Side-chain preferences of a minibinder against a hemerythrin-like protein

The target is a hemerythrin-like domain-containing protein from Dysgonomonadaceae, with the sequence: MNQNRYKLDDVDYLPFMFGIEKIDSDHRHLIGIFNRMSEKADQEESTDFIKIIDELEKYSNFHFANEETLMKKANFDEIEEHVIQHQIFRQKINDFKTSIQFGSSTLEVEIVVFLRKWLLKHIIECDAKYVSSIKEYLNREEKNNLL

The starting design, a 77-residue minibinder, is: SLSPEERARLKMERYEEIRGNLPEMVEFYSSLAFEIFDIKEELFEGGMTEEEREEAKEYIEMLKEILIKVSEVVRAQ

Predicted starting complex, target first:
């Protein structure tokens, strides 16, 4: 297969970059993990697919904690709804890990398809909503530190 | 129906209209990204004529140029 339908290219990265350094760095790293996972699913079966899912799970939990901390500090008014989306992701990853142990032959592609859609929807729709609030908080903190 | 060029021109008019409003610019950023994603999905799934595929690819490139401009504004603020 000459092209990976599920891979996110450079333009796909742009909507993930809001000018919030900590969050932008996390998003770039998550996209990198996802692209490695997509390459493994698109090729013949790899013994490393489980390791990459585990890596994605760990980094996403780290990233979610960073987001939730910033949303709380910024008093973002939809934080509860956002946290629910993070919990849904965690549960889905756990379900995928359990299902892989039972050996479904098409599961890797199903996981990549789900994760691509989830990453795009979550970051473009949900994360975008906090951008103004978090930037306002960070700007306020910068001014306070200068005084 | 509007041509890709006319649709892209309307996108640029919206960009200029909201350039100084970060919340609206972030929302526009999201809408552009979703539109590009939807068109890419249509291209992968097939069912388009070759003319329709070339038109869609051309429109995607116009949207990418606008997305870059929007990204610069969002990231700078």

All structures and binding effects described here are computed predictions, not experimental findings.

The first mutant of the binder is F34L/E41K/K64D. In the starting design, its parent, F34 lies against target K121, I124 and E125, E41 forms salt bridges with target R5 and R116, and K64 contacts target V11. The mutant is predicted to bind more weakly than the parent. No reliable complex emerges; repulsion between K41 and the two arginines is plausible, but the three effects cannot be separated.

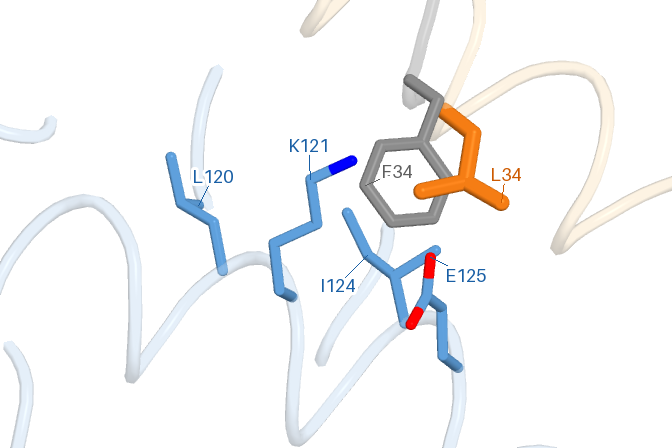
F34L beside target L120, K121, I124 and E125, with the old side chain in gray, the new in orange and target residues in blue. The close-ups each come from a single predicted structure, whose polar contacts are dashed; the text goes by what most predictions agree on, which may be fewer bonds.

R75Y replaces an arginine in binder helix 3 that rests on the target loop at M17, F18 and G19. Its modelled binding is far weaker than the parent's. The binder cannot be placed with confidence, but a rigid ring may fit this loop less well than a flexible, charged chain.

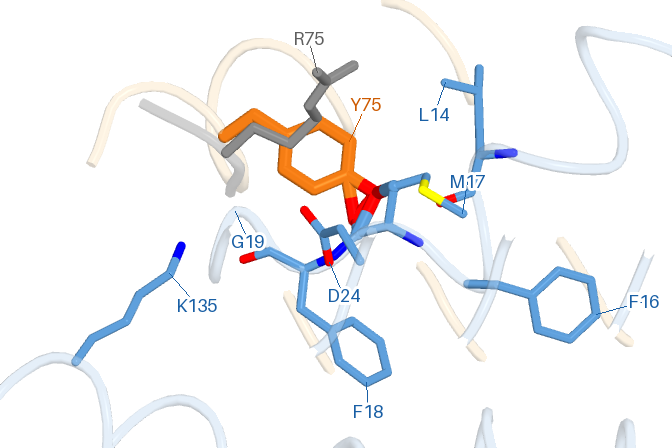
R75Y with nearby target residues, including M17, F18 and G19.

P23D/S71L alters two marginal contacts, those of P23 with target S132 and of S71 with target L14 and M17. This binder is expected to engage the target about as tightly as the parent, and is not kept. D23 hydrogen-bonds to S132, L71 meets L14, and the binder's Q77 backbone bonds to target N139. These gains may be offset at binder Y29, which loses its packing against L14 and its hydrogen bonds to the L14 and M17 backbone.

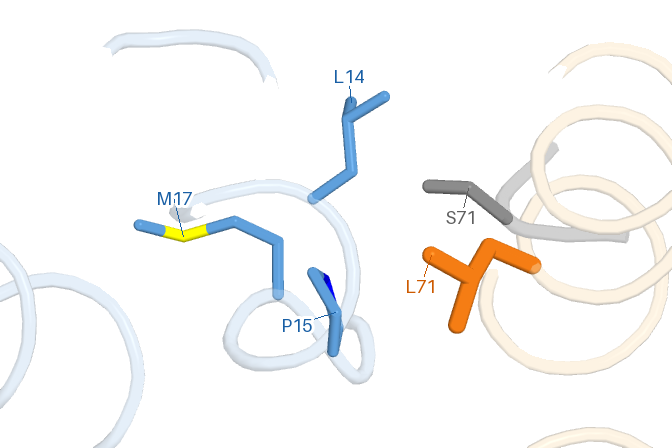
S71L beside target L14, P15 and M17.

Y29Q changes that helix 2 tyrosine, which in the parent makes both hydrogen bonds and lies against target L14, P15 and F18. This form is predicted to perform better and becomes the parent. Q29 contacts P15 and hydrogen-bonds to its backbone, while binder S71 settles against L14. The slimmer amide may let the neighbouring surfaces fit together while still satisfying the target backbone.

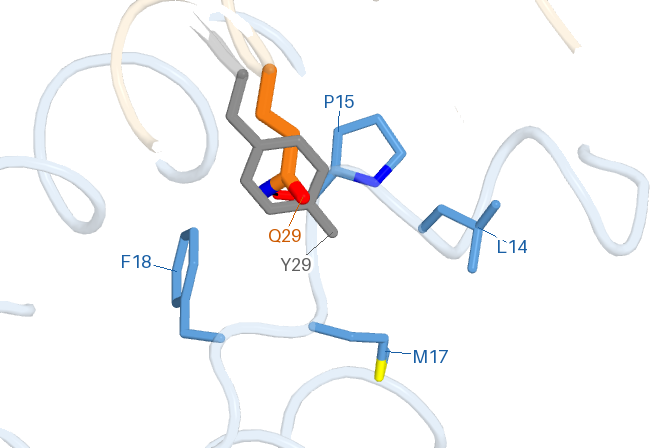
Y29Q among target L14, P15, M17 and F18.

In F44Y/E45D/Q77F, the original F44 contacts target R5, E45 has no stable partner, and Q77 grazes target K135. The mutant is predicted to bind about as strongly as the parent, which is retained. Y44 and F77 keep the old contacts, D45 pairs with R5, and binder L22 and R75 gain contacts with target S132 and K135, respectively. The contacts do not explain why these additions bring no benefit.

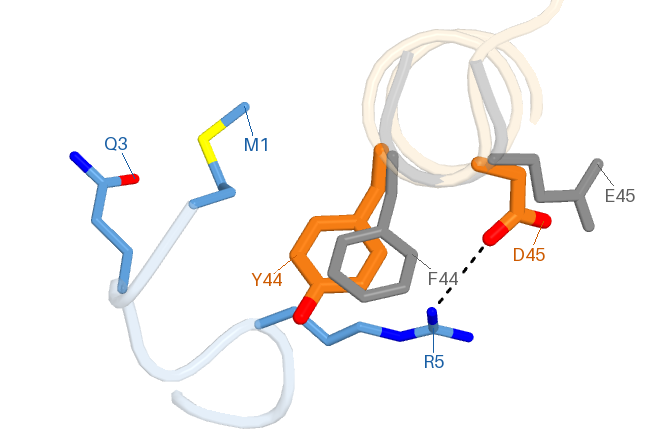
F44Y and E45D near target M1, Q3 and R5.

I68L/V74E affects helix 3, where I68 touches target L14, and V74 sits against target F18 while its backbone hydrogen-bonds to target K135. Computed binding is far weaker than the parent's, with no dependable binding mode. A carboxylate at the nonpolar F18 contact is a likely cost, although I68L may contribute.

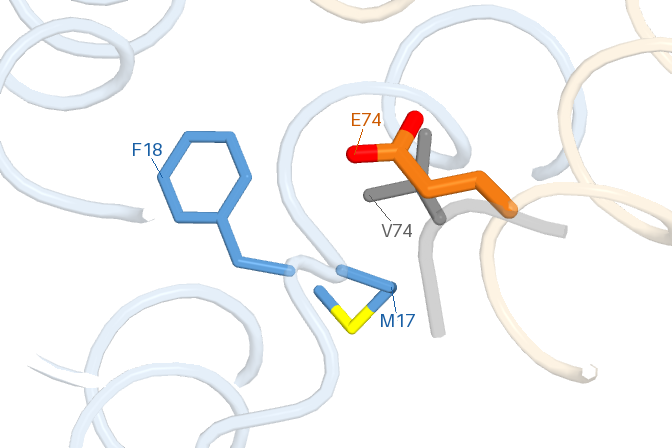
V74E beside target M17 and F18.

E41V removes the glutamate that pairs with target R5 and R116. The binder bearing it is expected to engage the target far less tightly than the parent does. Its placement is uncertain, but valine cannot form either salt bridge, suggesting that negative charge matters here.

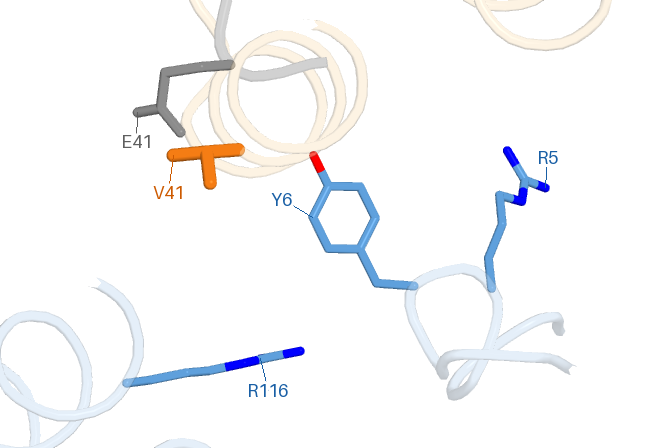
E41V near target R5, Y6 and R116.

I36L/E41D/F44Y changes the same glutamate together with I36, which has no lasting target contact, and F44, which leans on target R5. This form performs better in the predictions and becomes the parent. L36 brushes target D12, D41 keeps only the R116 salt bridge, and Y44 stays against R5, while binder K64 loses a salt bridge to target D9. The contacts do not account for the gain, and no single mutation can be credited, but a shorter acid appears acceptable at 41.

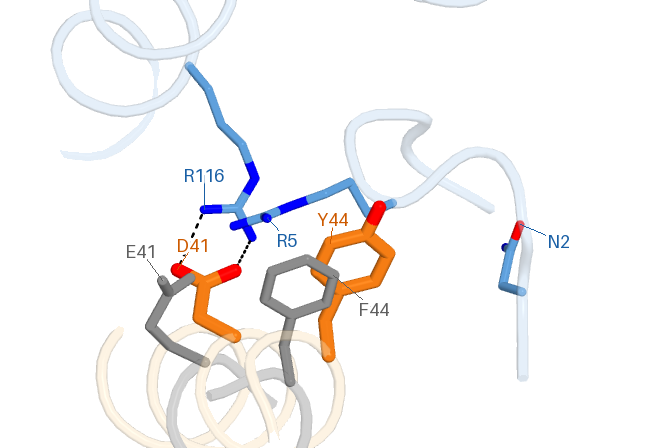
E41D and F44Y with target N2, R5 and R116.

L22E/F37Y replaces a leucine that skims target S132 and K135 and a phenylalanine set among target L8, D12, L120 and I124. The mutant is predicted to bind more weakly than the parent. E22 gains a hydrogen bond to S132 and a salt bridge to K135, while Y37 bonds to the D12 backbone but loses L8. A hydroxyl may be costly to bury in this largely nonpolar site, though L22E could share the responsibility.

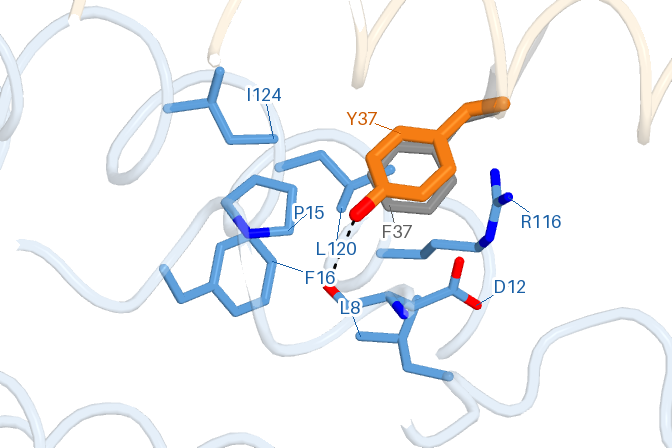
F37Y among target residues including L8, D12, L120 and I124.

In A33G/E45D, the alanine being replaced contacts target P15 and I124, and the glutamate by now forms a salt bridge with target R5. Modelled binding is stronger than the parent's, and both mutations are carried forward. G33 only grazes P15, and D45 preserves the salt bridge. Binder V26 reaches target F18, and Q29 adds hydrogen bonds to the backbone of target L14 and M17. Removing a methyl group may let helix 2 sit closer, although the contribution of E45D is unresolved.

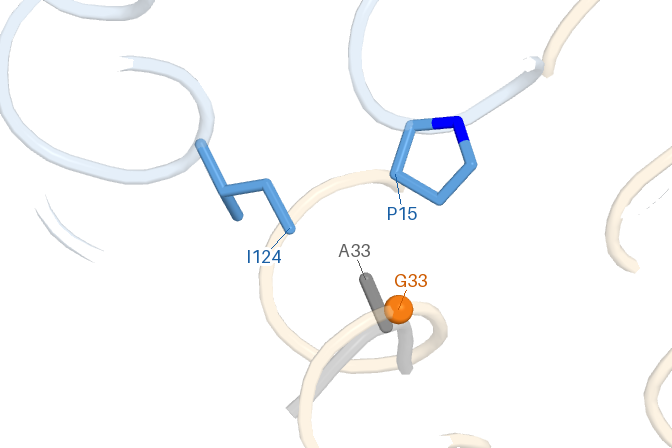
A33G beside target P15 and I124.

I39V shortens a helix 2 residue with no persistent target contact. This binder is expected to engage the target about as tightly as the parent, which stays unchanged. V39 also lacks a partner, which probably explains the tolerance.

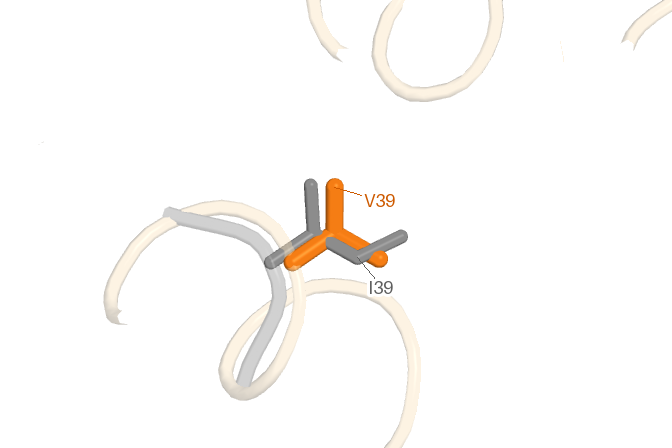
I39V, with no target residue near enough to be drawn.

S30N enlarges a serine that touches target I124 and hydrogen-bonds to its backbone. This form is predicted to perform worse than the parent. N30 still touches I124 but loses the hydrogen bond, presumably because the longer amide cannot reproduce the hydroxyl's geometry.

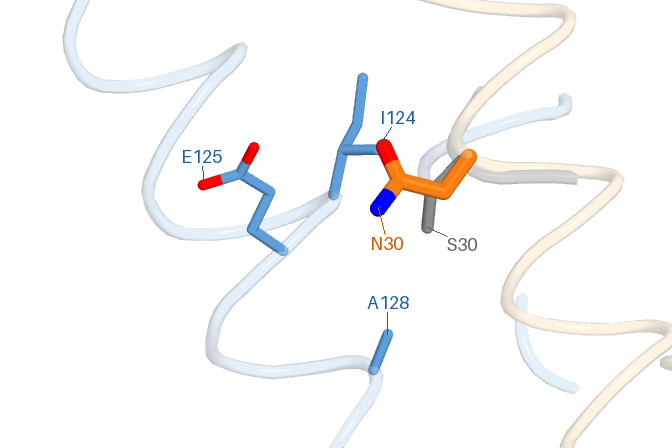
S30N next to target I124, E125 and A128.

F37L removes the ring that now spans target L8, D12, F16, L120 and I124. The mutant is predicted to bind more weakly than the parent. L37 reaches only L120, so hydrophobicity alone seems insufficient without the breadth of the ring.

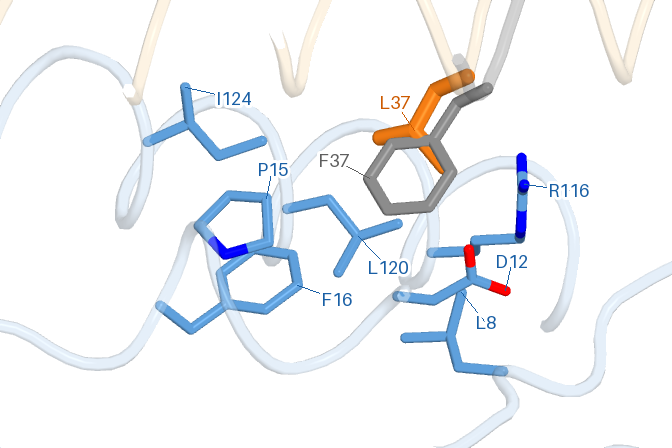
F37L with target residues including L8, D12, F16, L120 and I124.

S30V/F37L/K64R removes that ring again, along with the serine bonded to target I124 and the lysine resting on target V11. Its computed binding is far weaker than the parent's. V30 makes no hydrogen bond, L37 retains only target L120, and binder F34 loses L120, although R64 keeps V11 and pairs with target D9. The drop exceeds that of F37L alone, plausibly because the missing hydrogen bond compounds the poorer packing.

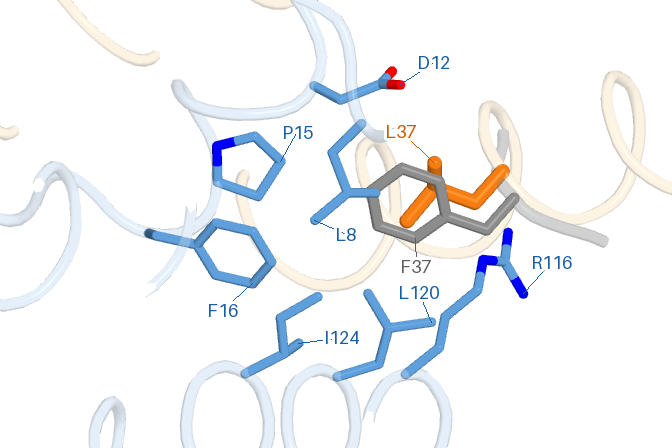
F37L in the triple mutant, near target L8, D12, F16, L120 and I124.

In L22I/D45I/R75N, the original L22 lightly touches target S132 and K135, D45 pairs with target R5, and R75 lies on target M17 and G19. This binder is expected to engage the target far less tightly than the parent does. I22 and I45 make no stable contact, and N75 bonds to the G19 backbone but leaves M17. Binder Q29 also loses its hydrogen bond to target P15, and F34 its contact with target L120. The lost charge at 45 and shorter reach at 75 may both contribute.

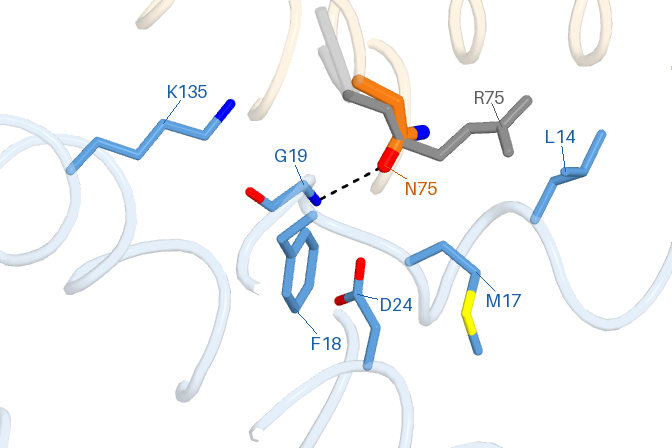
R75N with target residues including M17, F18 and G19.

F34I replaces a ring lying across target L120, K121, I124 and E125. This form is predicted to perform on a par with the parent and is not adopted. I34 keeps only I124 and E125, suggesting that the other two contacts add little.

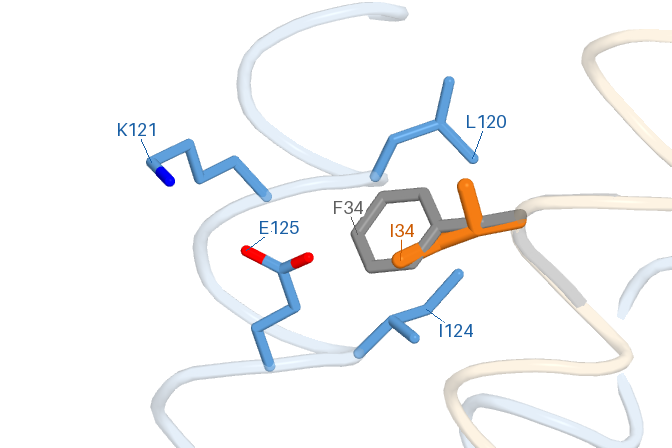
F34I beside target L120, K121, I124 and E125.

The best design carries Y29Q/A33G/I36L/E41D/F44Y/E45D and is predicted to bind far more strongly than the starting design, with a confidently modelled interface. Its sequence is: SLSPEERARLKMERYEEIRGNLPEMVEFQSSLGFELFDIKDELYDGGMTEEEREEAKEYIEMLKEILIKVSEVVRAQ

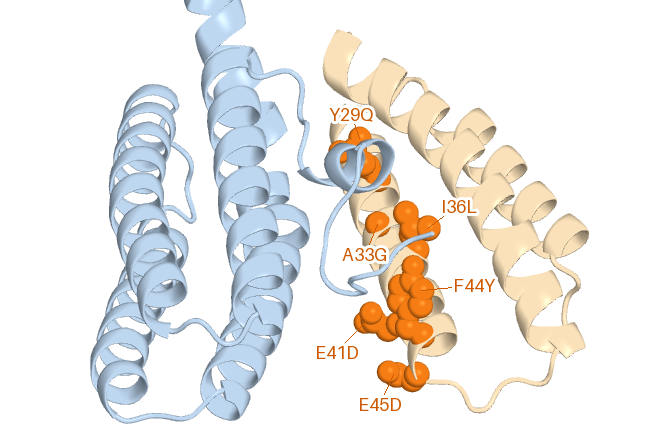
The final complex, with the target in pale blue, the binder in pale orange and side chains that differ from the start as orange spheres.

The predictions favor an interface carried mainly by binder helix 2. At one end they favor acids at 41 and 45, with an aromatic residue at 44 against target R5; in the final model, D41 pairs with target R5 and R116, and D45 with R5. In the middle they favor phenylalanine at 37 for the largely hydrophobic site around target L120 and I124, serine at 30 and glutamine at 29 for hydrogen bonds to the target backbone, and possibly glycine at 33 for a close fit. Position 34 accepts phenylalanine or isoleucine. Around the target loop from M17 to G19, the favored design keeps valines at 26 and 74 and arginine at 75.

The predictions argue against removing the acid at 41, or placing leucine at 37, asparagine at 30 or tyrosine at 75. A charge at 74 and a hydroxyl at 37 are also suspect, though each appears only alongside another mutation. Extra polar contacts at the edge of the interface bring no dependable gain in predicted binding.